The target is the RPABC3 subunit of DNA-directed RNA polymerases I, II and III from Aconoidasida.

Target sequence: MASNILFEDRFVISNVDNSKFEKVSRIKAKSTGYDAELILDVHSELFKVEEKKAIYLALQDNFMGYSDDKTWEQTDNKSLNNIEYIMSGRIFKFEELSSERRTVYASYGGLMMALTADKQFIGDLEIDMKIYLLAKNVDIERA

Starting minibinder sequence: GILPIPLPDGKDGFILSLVLEVKGPKGNTVYIVNNSYLPKDATPEEVMRALERNYREQREVVPDKEAYDKAFKELVKRERDKLLKRIKDYRDSQ

Here is the predicted structure of the unmutated complex.
Amino acid sequence: MASNILFEDRFVISNVDNSKFEKVSRIKAKSTGYDAELILDVHSELFKVEEKKAIYLALQDNFMGYSDDKTWEQTDNKSLNNIEYIMSGRIFKFEELSSERRTVYASYGGLMMALTADKQFIGDLEIDMKIYLLAKNVDIERA
Amino acid sequence: GILPIPLPDGKDGFILSLVLEVKGPKGNTVYIVNNSYLPKDATPEEVMRALERNYREQREVVPDKEAYDKAFKELVKRERDKLLKRIKDYRDSQ
């Protein structure tokens, strides 16, 4: 029953850099509001994104697609419908930017994430926490 | 599938990815990826140990563990020698 989403937001892709890693994209994105900025490495062939398009991103602490009856866990959060891409990783560092803003760094076995946001939105994230990143492309027309 | 992804120039090593394609709750395709970093000089034993670690982590989130275990064993039989050769060739090309 427990969907344990620690952070979720929608981001508009501002840049996709394919030049540094073979088969890995480094994306830069900003939330559709003011508050969050994202740098994220993803497998370019498995999760294809484009500049000026939007993604949904969620971070969870336990599981995805797991239940007692060995089926996908049902959720009433429609944002988790049609997830396309999942990575497991670990938070390894915080950087304090101000009294209210922080950057959270995670590694997904060598692929990096830097998430900058107001602390009130990322307060459930802790150093050394195992997390799952869930992502999908979304339509920004209604945002 | 098993994907070795070399790090960019000026860095030593690669990312070993274990990729699983599944159907999500709405019948949609979902890629589940578990990665490990390995240095360029990783031995075959270290490569296989990292792959086993990726497998154990991925196994925790799949619904049918018996089918997953069988598929993983078949994948390793099919891909192990090819994987180890690609990593050796990467190491030797530097």

All structures and outcomes here are computed predictions, and real binding may differ.

The binder's Pro8, in its first strand, rests against target Lys20 and Phe21. Is the Pro8→Ser variant predicted to bind more strongly or more weakly than the starting design?

More strongly, and the edit is carried forward. Ser8 hydrogen-bonds to the backbone of target Glu22. The binder's Asp9 also pairs backbones with Glu22, despite their like charges, and its Val33 meets target Tyr85. Removing proline's rigid ring probably lets the strand settle against this target loop.

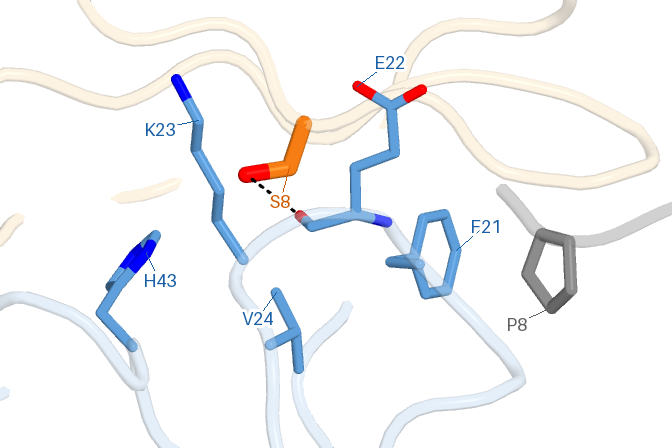
Pro8→Ser near target Phe21, Glu22 and Lys23, with the old binder laid onto the new pose, the old side chain gray, the new one orange and target residues blue. Each close-up shows one of several predicted models, with close polar atoms joined by dashes; a bond that most other predictions lack is treated as absent in the text.

Val22, in the binder's second strand, only grazes target Tyr66. How does Val22→Leu look for predicted binding?

Unremarkable, with binding essentially unchanged, so valine stays. Leucine reaches target Trp72, but this hydrophobic contact seems to add little.

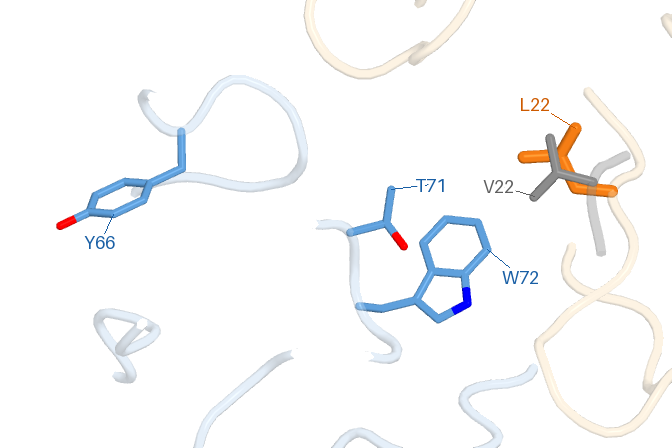
Val22→Leu with target Tyr66, Thr71 and Trp72.

Val61, in the binder's first helix, lies against target Phe63 and Tyr132. Could you tell me whether Val61→Asn is expected to improve or spoil binding?

It seems to do neither, and is not kept. Asparagine retains both contacts and hydrogen-bonds to Tyr132. Elsewhere, binder Val33 loses target Tyr85, and binder Arg86 nears the like-charged target Lys23. Gains and losses may cancel.

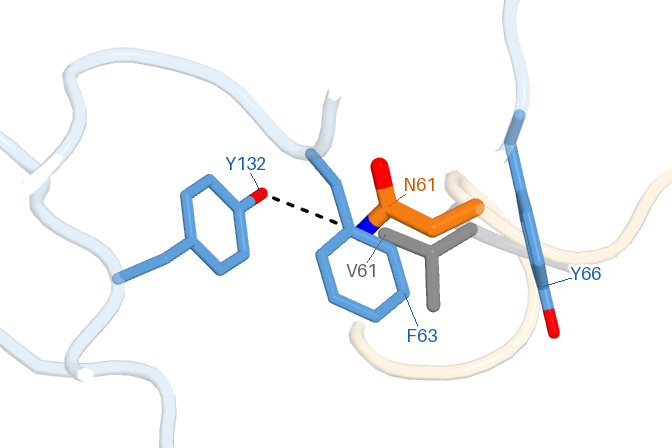
Val61→Asn with target Phe63, Tyr66 and Tyr132.

Back at binder Val22, with its faint contact to target Tyr66, what is the predicted impact of Val22→Ile on binding strength?

Binding strength is about the same, and valine remains. Isoleucine also just brushes Tyr66. As with leucine, a little extra hydrophobic bulk appears to matter little here.

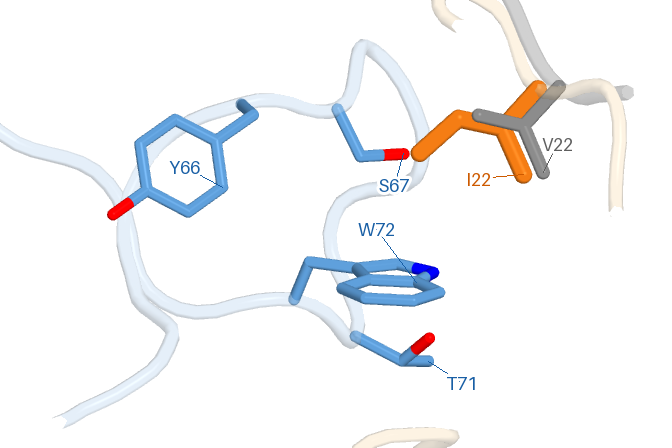
Val22→Ile with target Tyr66 and Trp72.

Glu60, in the binder's first helix, forms a salt bridge with target Lys130. In the model, does the Glu60→Gln variant bind less or more avidly than the best design so far?

About equally avidly, so glutamate stays. Glutamine hydrogen-bonds to Lys130, suggesting that a neutral polar partner can stand in for the charge.

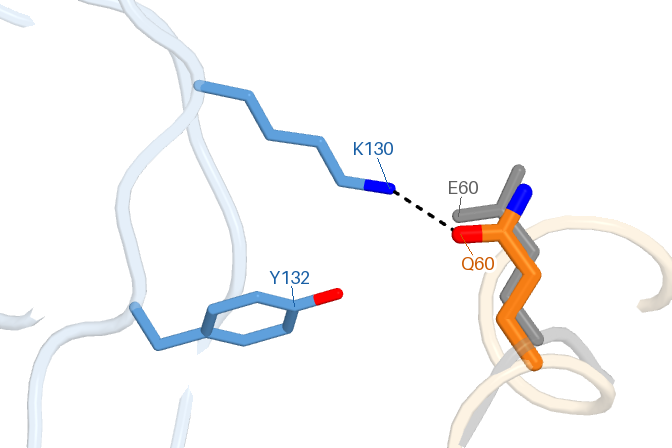
Glu60→Gln with target Lys130 and Tyr132.

The binder's Ser8 hydrogen-bonds to the backbone of target Glu22. Is the Ser8→Glu variant a stronger or weaker predicted binder than the best design so far?

Weaker, so serine is retained. Glutamate bonds to the backbone of target Lys23 instead and lies against Lys23 and Val24. Binder Asp9 loses its backbone pairing with Glu22, though also its like-charge encounter, and binder Asn35 loses target Leu111. The longer side chain probably displaces the strand: the pairing seen with serine is absent with both proline and glutamate.

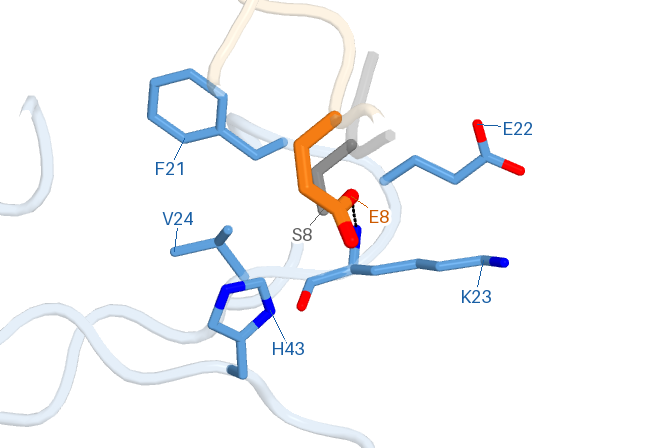
Ser8→Glu with target Glu22, Lys23 and Val24.

Binder Val61 sits against the aromatic rings of target Phe63 and Tyr132. How does Val61→Ile look for binding in the model?

Much the same, and valine stays. Isoleucine touches the same rings, so its additional carbon apparently finds nothing more to grip.

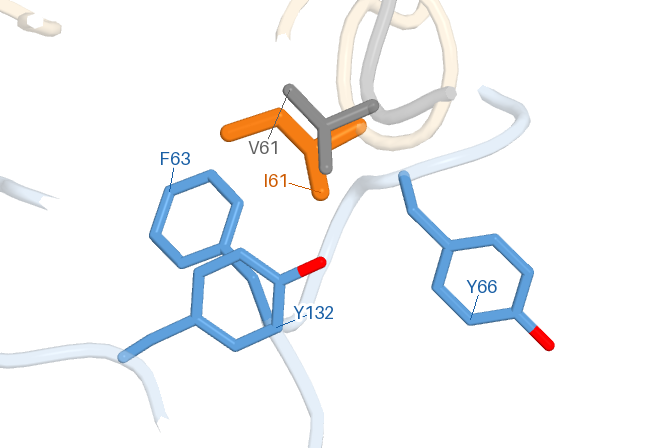
Val61→Ile with target Phe63 and Tyr132.

Pro63, in the loop after the binder's first helix, contacts target Tyr66 and Ser67. Would you expect Pro63→Asn to help or harm binding?

Neither, according to the prediction, so proline remains. Asparagine keeps Ser67 but lets go of Tyr66, a contact that seems dispensable.

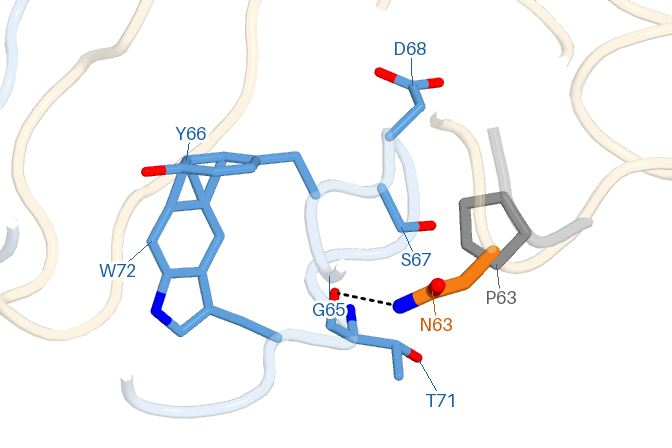
Pro63→Asn with target Tyr66 and Ser67.

Lys23, in the binder's second strand, makes only glancing contact with target Trp72. What effect does Lys23→Gln have on computed binding strength?

It is essentially unaffected, and the edit is dropped. Glutamine has no lasting contact with the target, suggesting that the lysine contributes little.

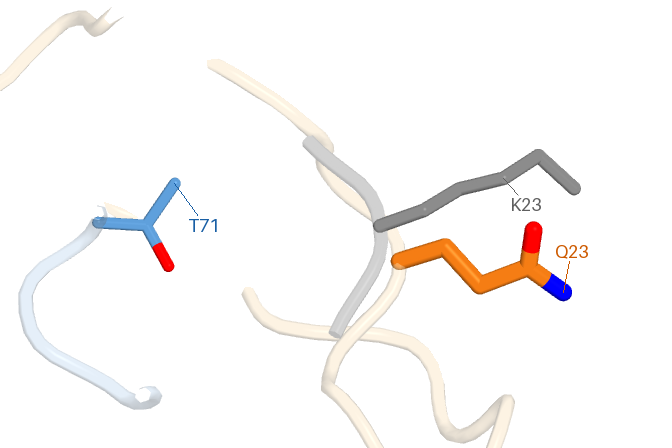
Lys23→Gln near target Thr71.

Next along that strand, binder Gly24 skims target Trp72. Is the Gly24→Gln variant predicted to bind less or more avidly than the best design so far?

Just about as avidly, so glycine stays. Gln24 hydrogen-bonds to the backbone of Trp72, while binder Pro25 loses its contact with that residue. One interaction may simply replace the other.

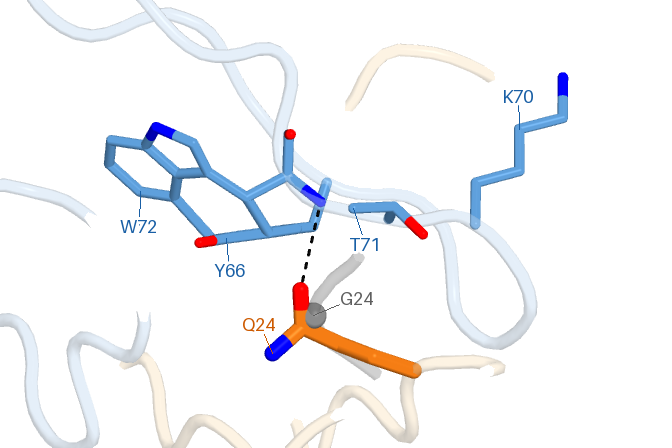
Gly24→Gln with target Thr71 and Trp72.

Ile15, in the binder's second strand, nestles against target Phe21, Gly110 and Leu111. Is the Ile15→Trp variant modelled as stronger or weaker than the best design so far?

Weaker, and isoleucine is kept. Tryptophan holds those contacts and reaches target Val24, but binder Asn35 loses target Leu111 and binder Tyr37 loses target Phe21. The large ring likely crowds this hydrophobic patch and pushes its neighbors off the target.

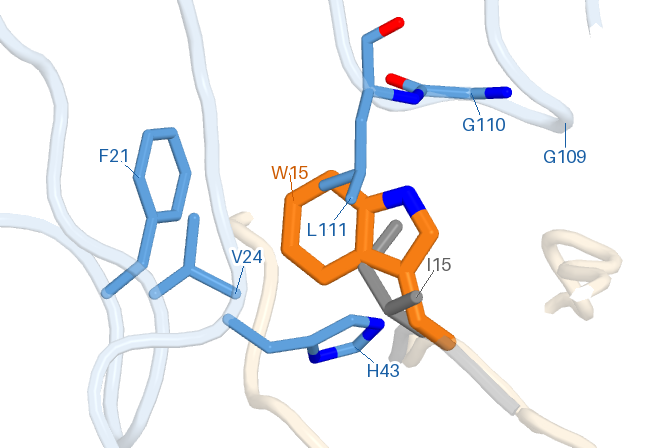
Ile15→Trp with target Phe21, Val24, Gly110 and Leu111.

The binder's Lys23 hardly reaches target Trp72. What is the predicted outlook for binding with Lys23→Arg?

Little change, so lysine stays. Arginine keeps the positive charge and only brushes target Tyr66. Together with the glutamine variant, this suggests a position on the fringe of the interface.

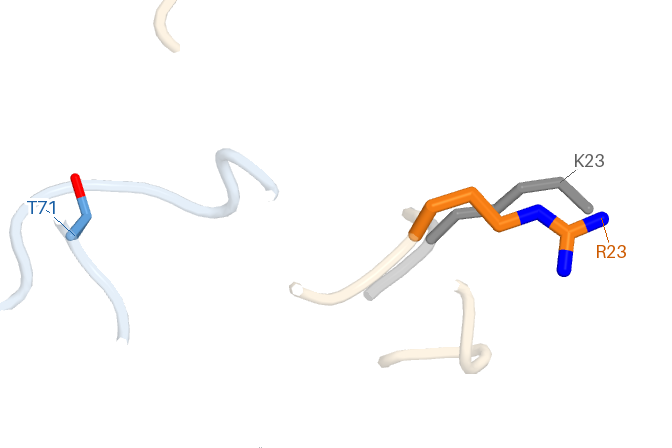
Lys23→Arg near target Thr71.

Pro25, in the loop following the binder's second strand, leans on target Trp72. Can you say whether Pro25→Tyr tends to improve or spoil modelled binding?

It appears to do neither, and proline remains. Tyrosine leaves Trp72, lies against target Gln74 and hydrogen-bonds to target Asn81, apparently an even exchange.

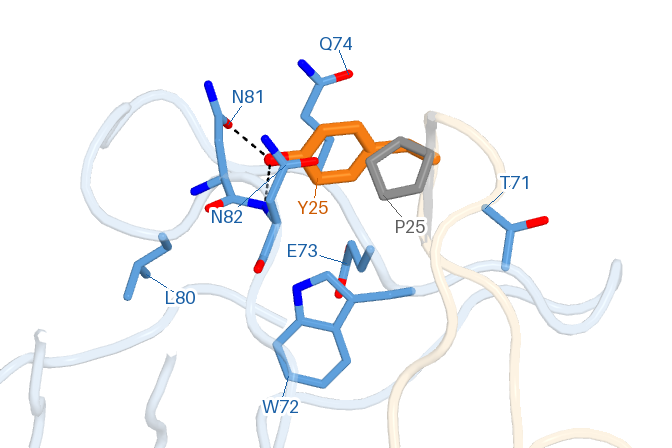
Pro25→Tyr with target Trp72, Gln74 and Asn81.

Asp9, in the binder's first strand, pairs backbones with target Glu22, and their negative side chains lie close together. How does Asp9→Phe affect predicted binding strength?

Binding strength increases, and this variant becomes the best design so far. Phenylalanine preserves the backbone pairing and lays its ring against Glu22. Elsewhere, binder Lys26 meets target Asn81, while binder Arg86 approaches the like-charged target Lys23. Replacing repulsion with close packing probably explains the gain, though this edit cannot separate the two effects.

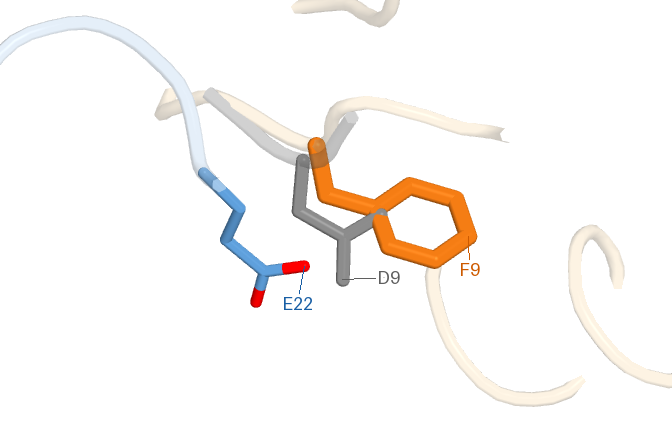
Asp9→Phe with target Glu22.

Leu75, in the binder's second helix, makes no persistent contact with the target. Is the Leu75→Val variant expected to bind less or more avidly than the best design so far?

About equally, so leucine stays. Valine is also out of contact, and the smaller side chain seems to leave the binding face undisturbed.

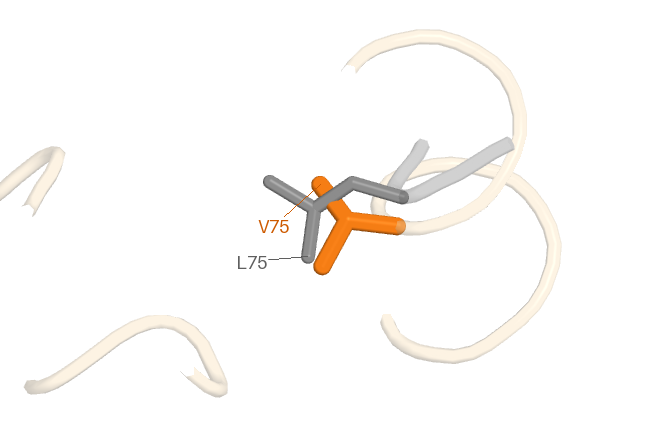
Leu75→Val, with no target residue close enough to be drawn.

Gly10, in the loop after the binder's first strand, lightly touches target Lys20 and Phe21. Is the Gly10→Asn variant a stronger or weaker binder in the prediction?

Neither: it is about on par with the best design so far and is not kept. Asparagine hydrogen-bonds to the backbone of Lys20 and rests against Phe21. The contacts do not explain why this brings no gain.

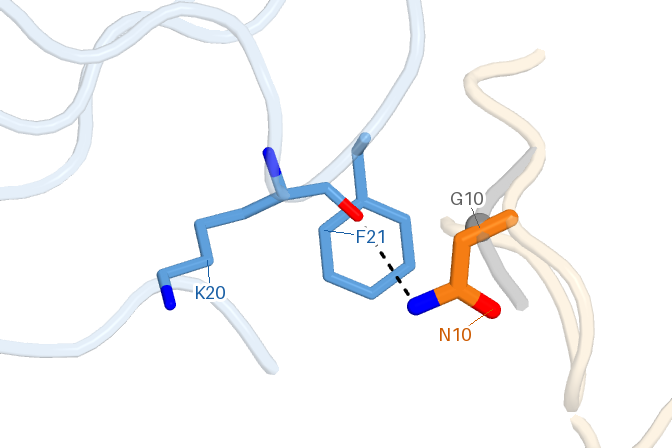
Gly10→Asn with target Lys20 and Phe21.

The binder's loop residue Pro63 now rests on target Tyr66. How does Pro63→Lys look for computed binding?

Unremarkable, with binding holding level, so proline stays. Lysine gives up Tyr66 and only grazes target Ser67. As with asparagine, losing the proline contact seems to cost little.

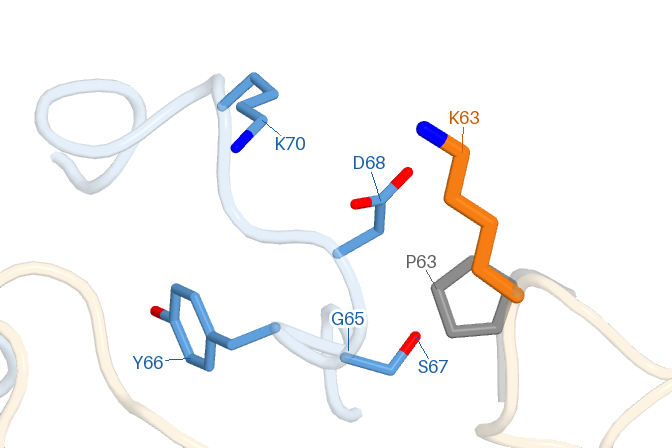
Pro63→Lys with target Tyr66 and Ser67.

Tyr37, in the binder's third strand, lies against target Phe21 and pairs backbones with target Gly109. Could you tell me whether Tyr37→Phe is predicted to improve or spoil binding?

It seems to do neither, and tyrosine is retained. Phenylalanine preserves both interactions, so the hydroxyl appears unnecessary.

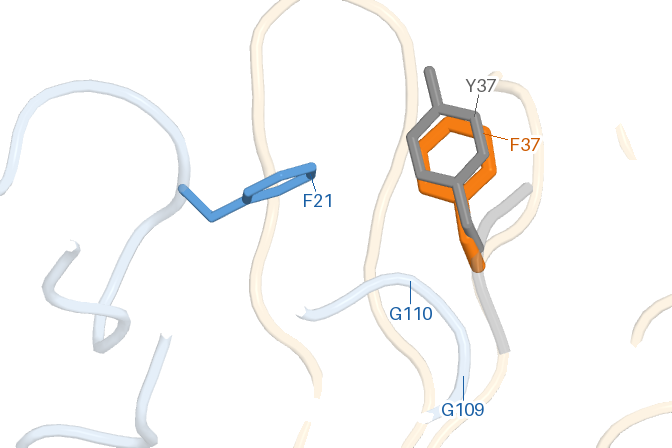
Tyr37→Phe with target Phe21 and Gly109.

Which design comes out best overall?

The Pro8→Ser/Asp9→Phe variant, which has a confidently modelled interface and is predicted to bind far better than the starting design.

Its sequence: GILPIPLSFGKDGFILSLVLEVKGPKGNTVYIVNNSYLPKDATPEEVMRALERNYREQREVVPDKEAYDKAFKELVKRERDKLLKRIKDYRDSQ

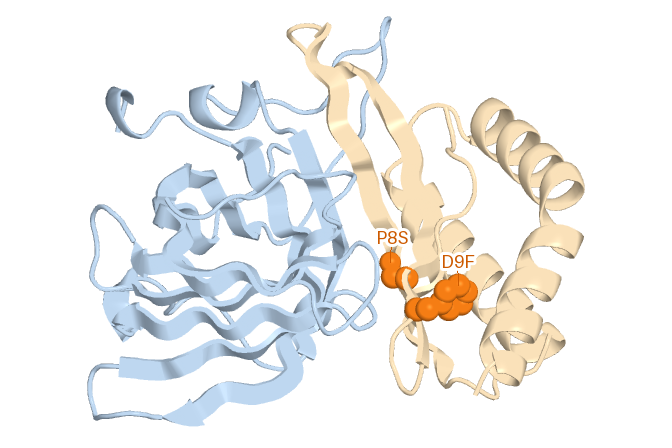
The whole final complex, with the target pale blue, the binder pale orange and the side chains changed at positions 8 and 9 as orange spheres.

What does this target want from a binder?

The modelled interface centers on the binder's third strand, where Tyr31, Val33 and Tyr37 pair backbones with target Glu84, Ile86 and Gly109. Hydrophobic Val30 and Ile32 cover target Ile86, while polar Ser17 and Asn35 hydrogen-bond to target His43, and Asn34 to target Ser88. Of these binder positions only 37 was varied, and either tyrosine or phenylalanine serves there.

The predictions favor a close fit to the target loop around Glu22, with a small polar serine at binder position 8 and an uncharged phenylalanine at 9. At binder position 15, they favor the moderate hydrophobic bulk of isoleucine against target Phe21 and Leu111. Binder position 60 accepts a charged or neutral polar partner for target Lys130, and 61 accepts valine, isoleucine or asparagine against target Phe63 and Tyr132. The edits tried at binder positions 10, 22 to 25, 63 and 75 make little difference, even when they add a hydrogen bond.

The predictions argue against proline or glutamate at binder position 8, aspartate at 9 beside the target's Glu22, and tryptophan at 15, where extra contact comes at the expense of its neighbors.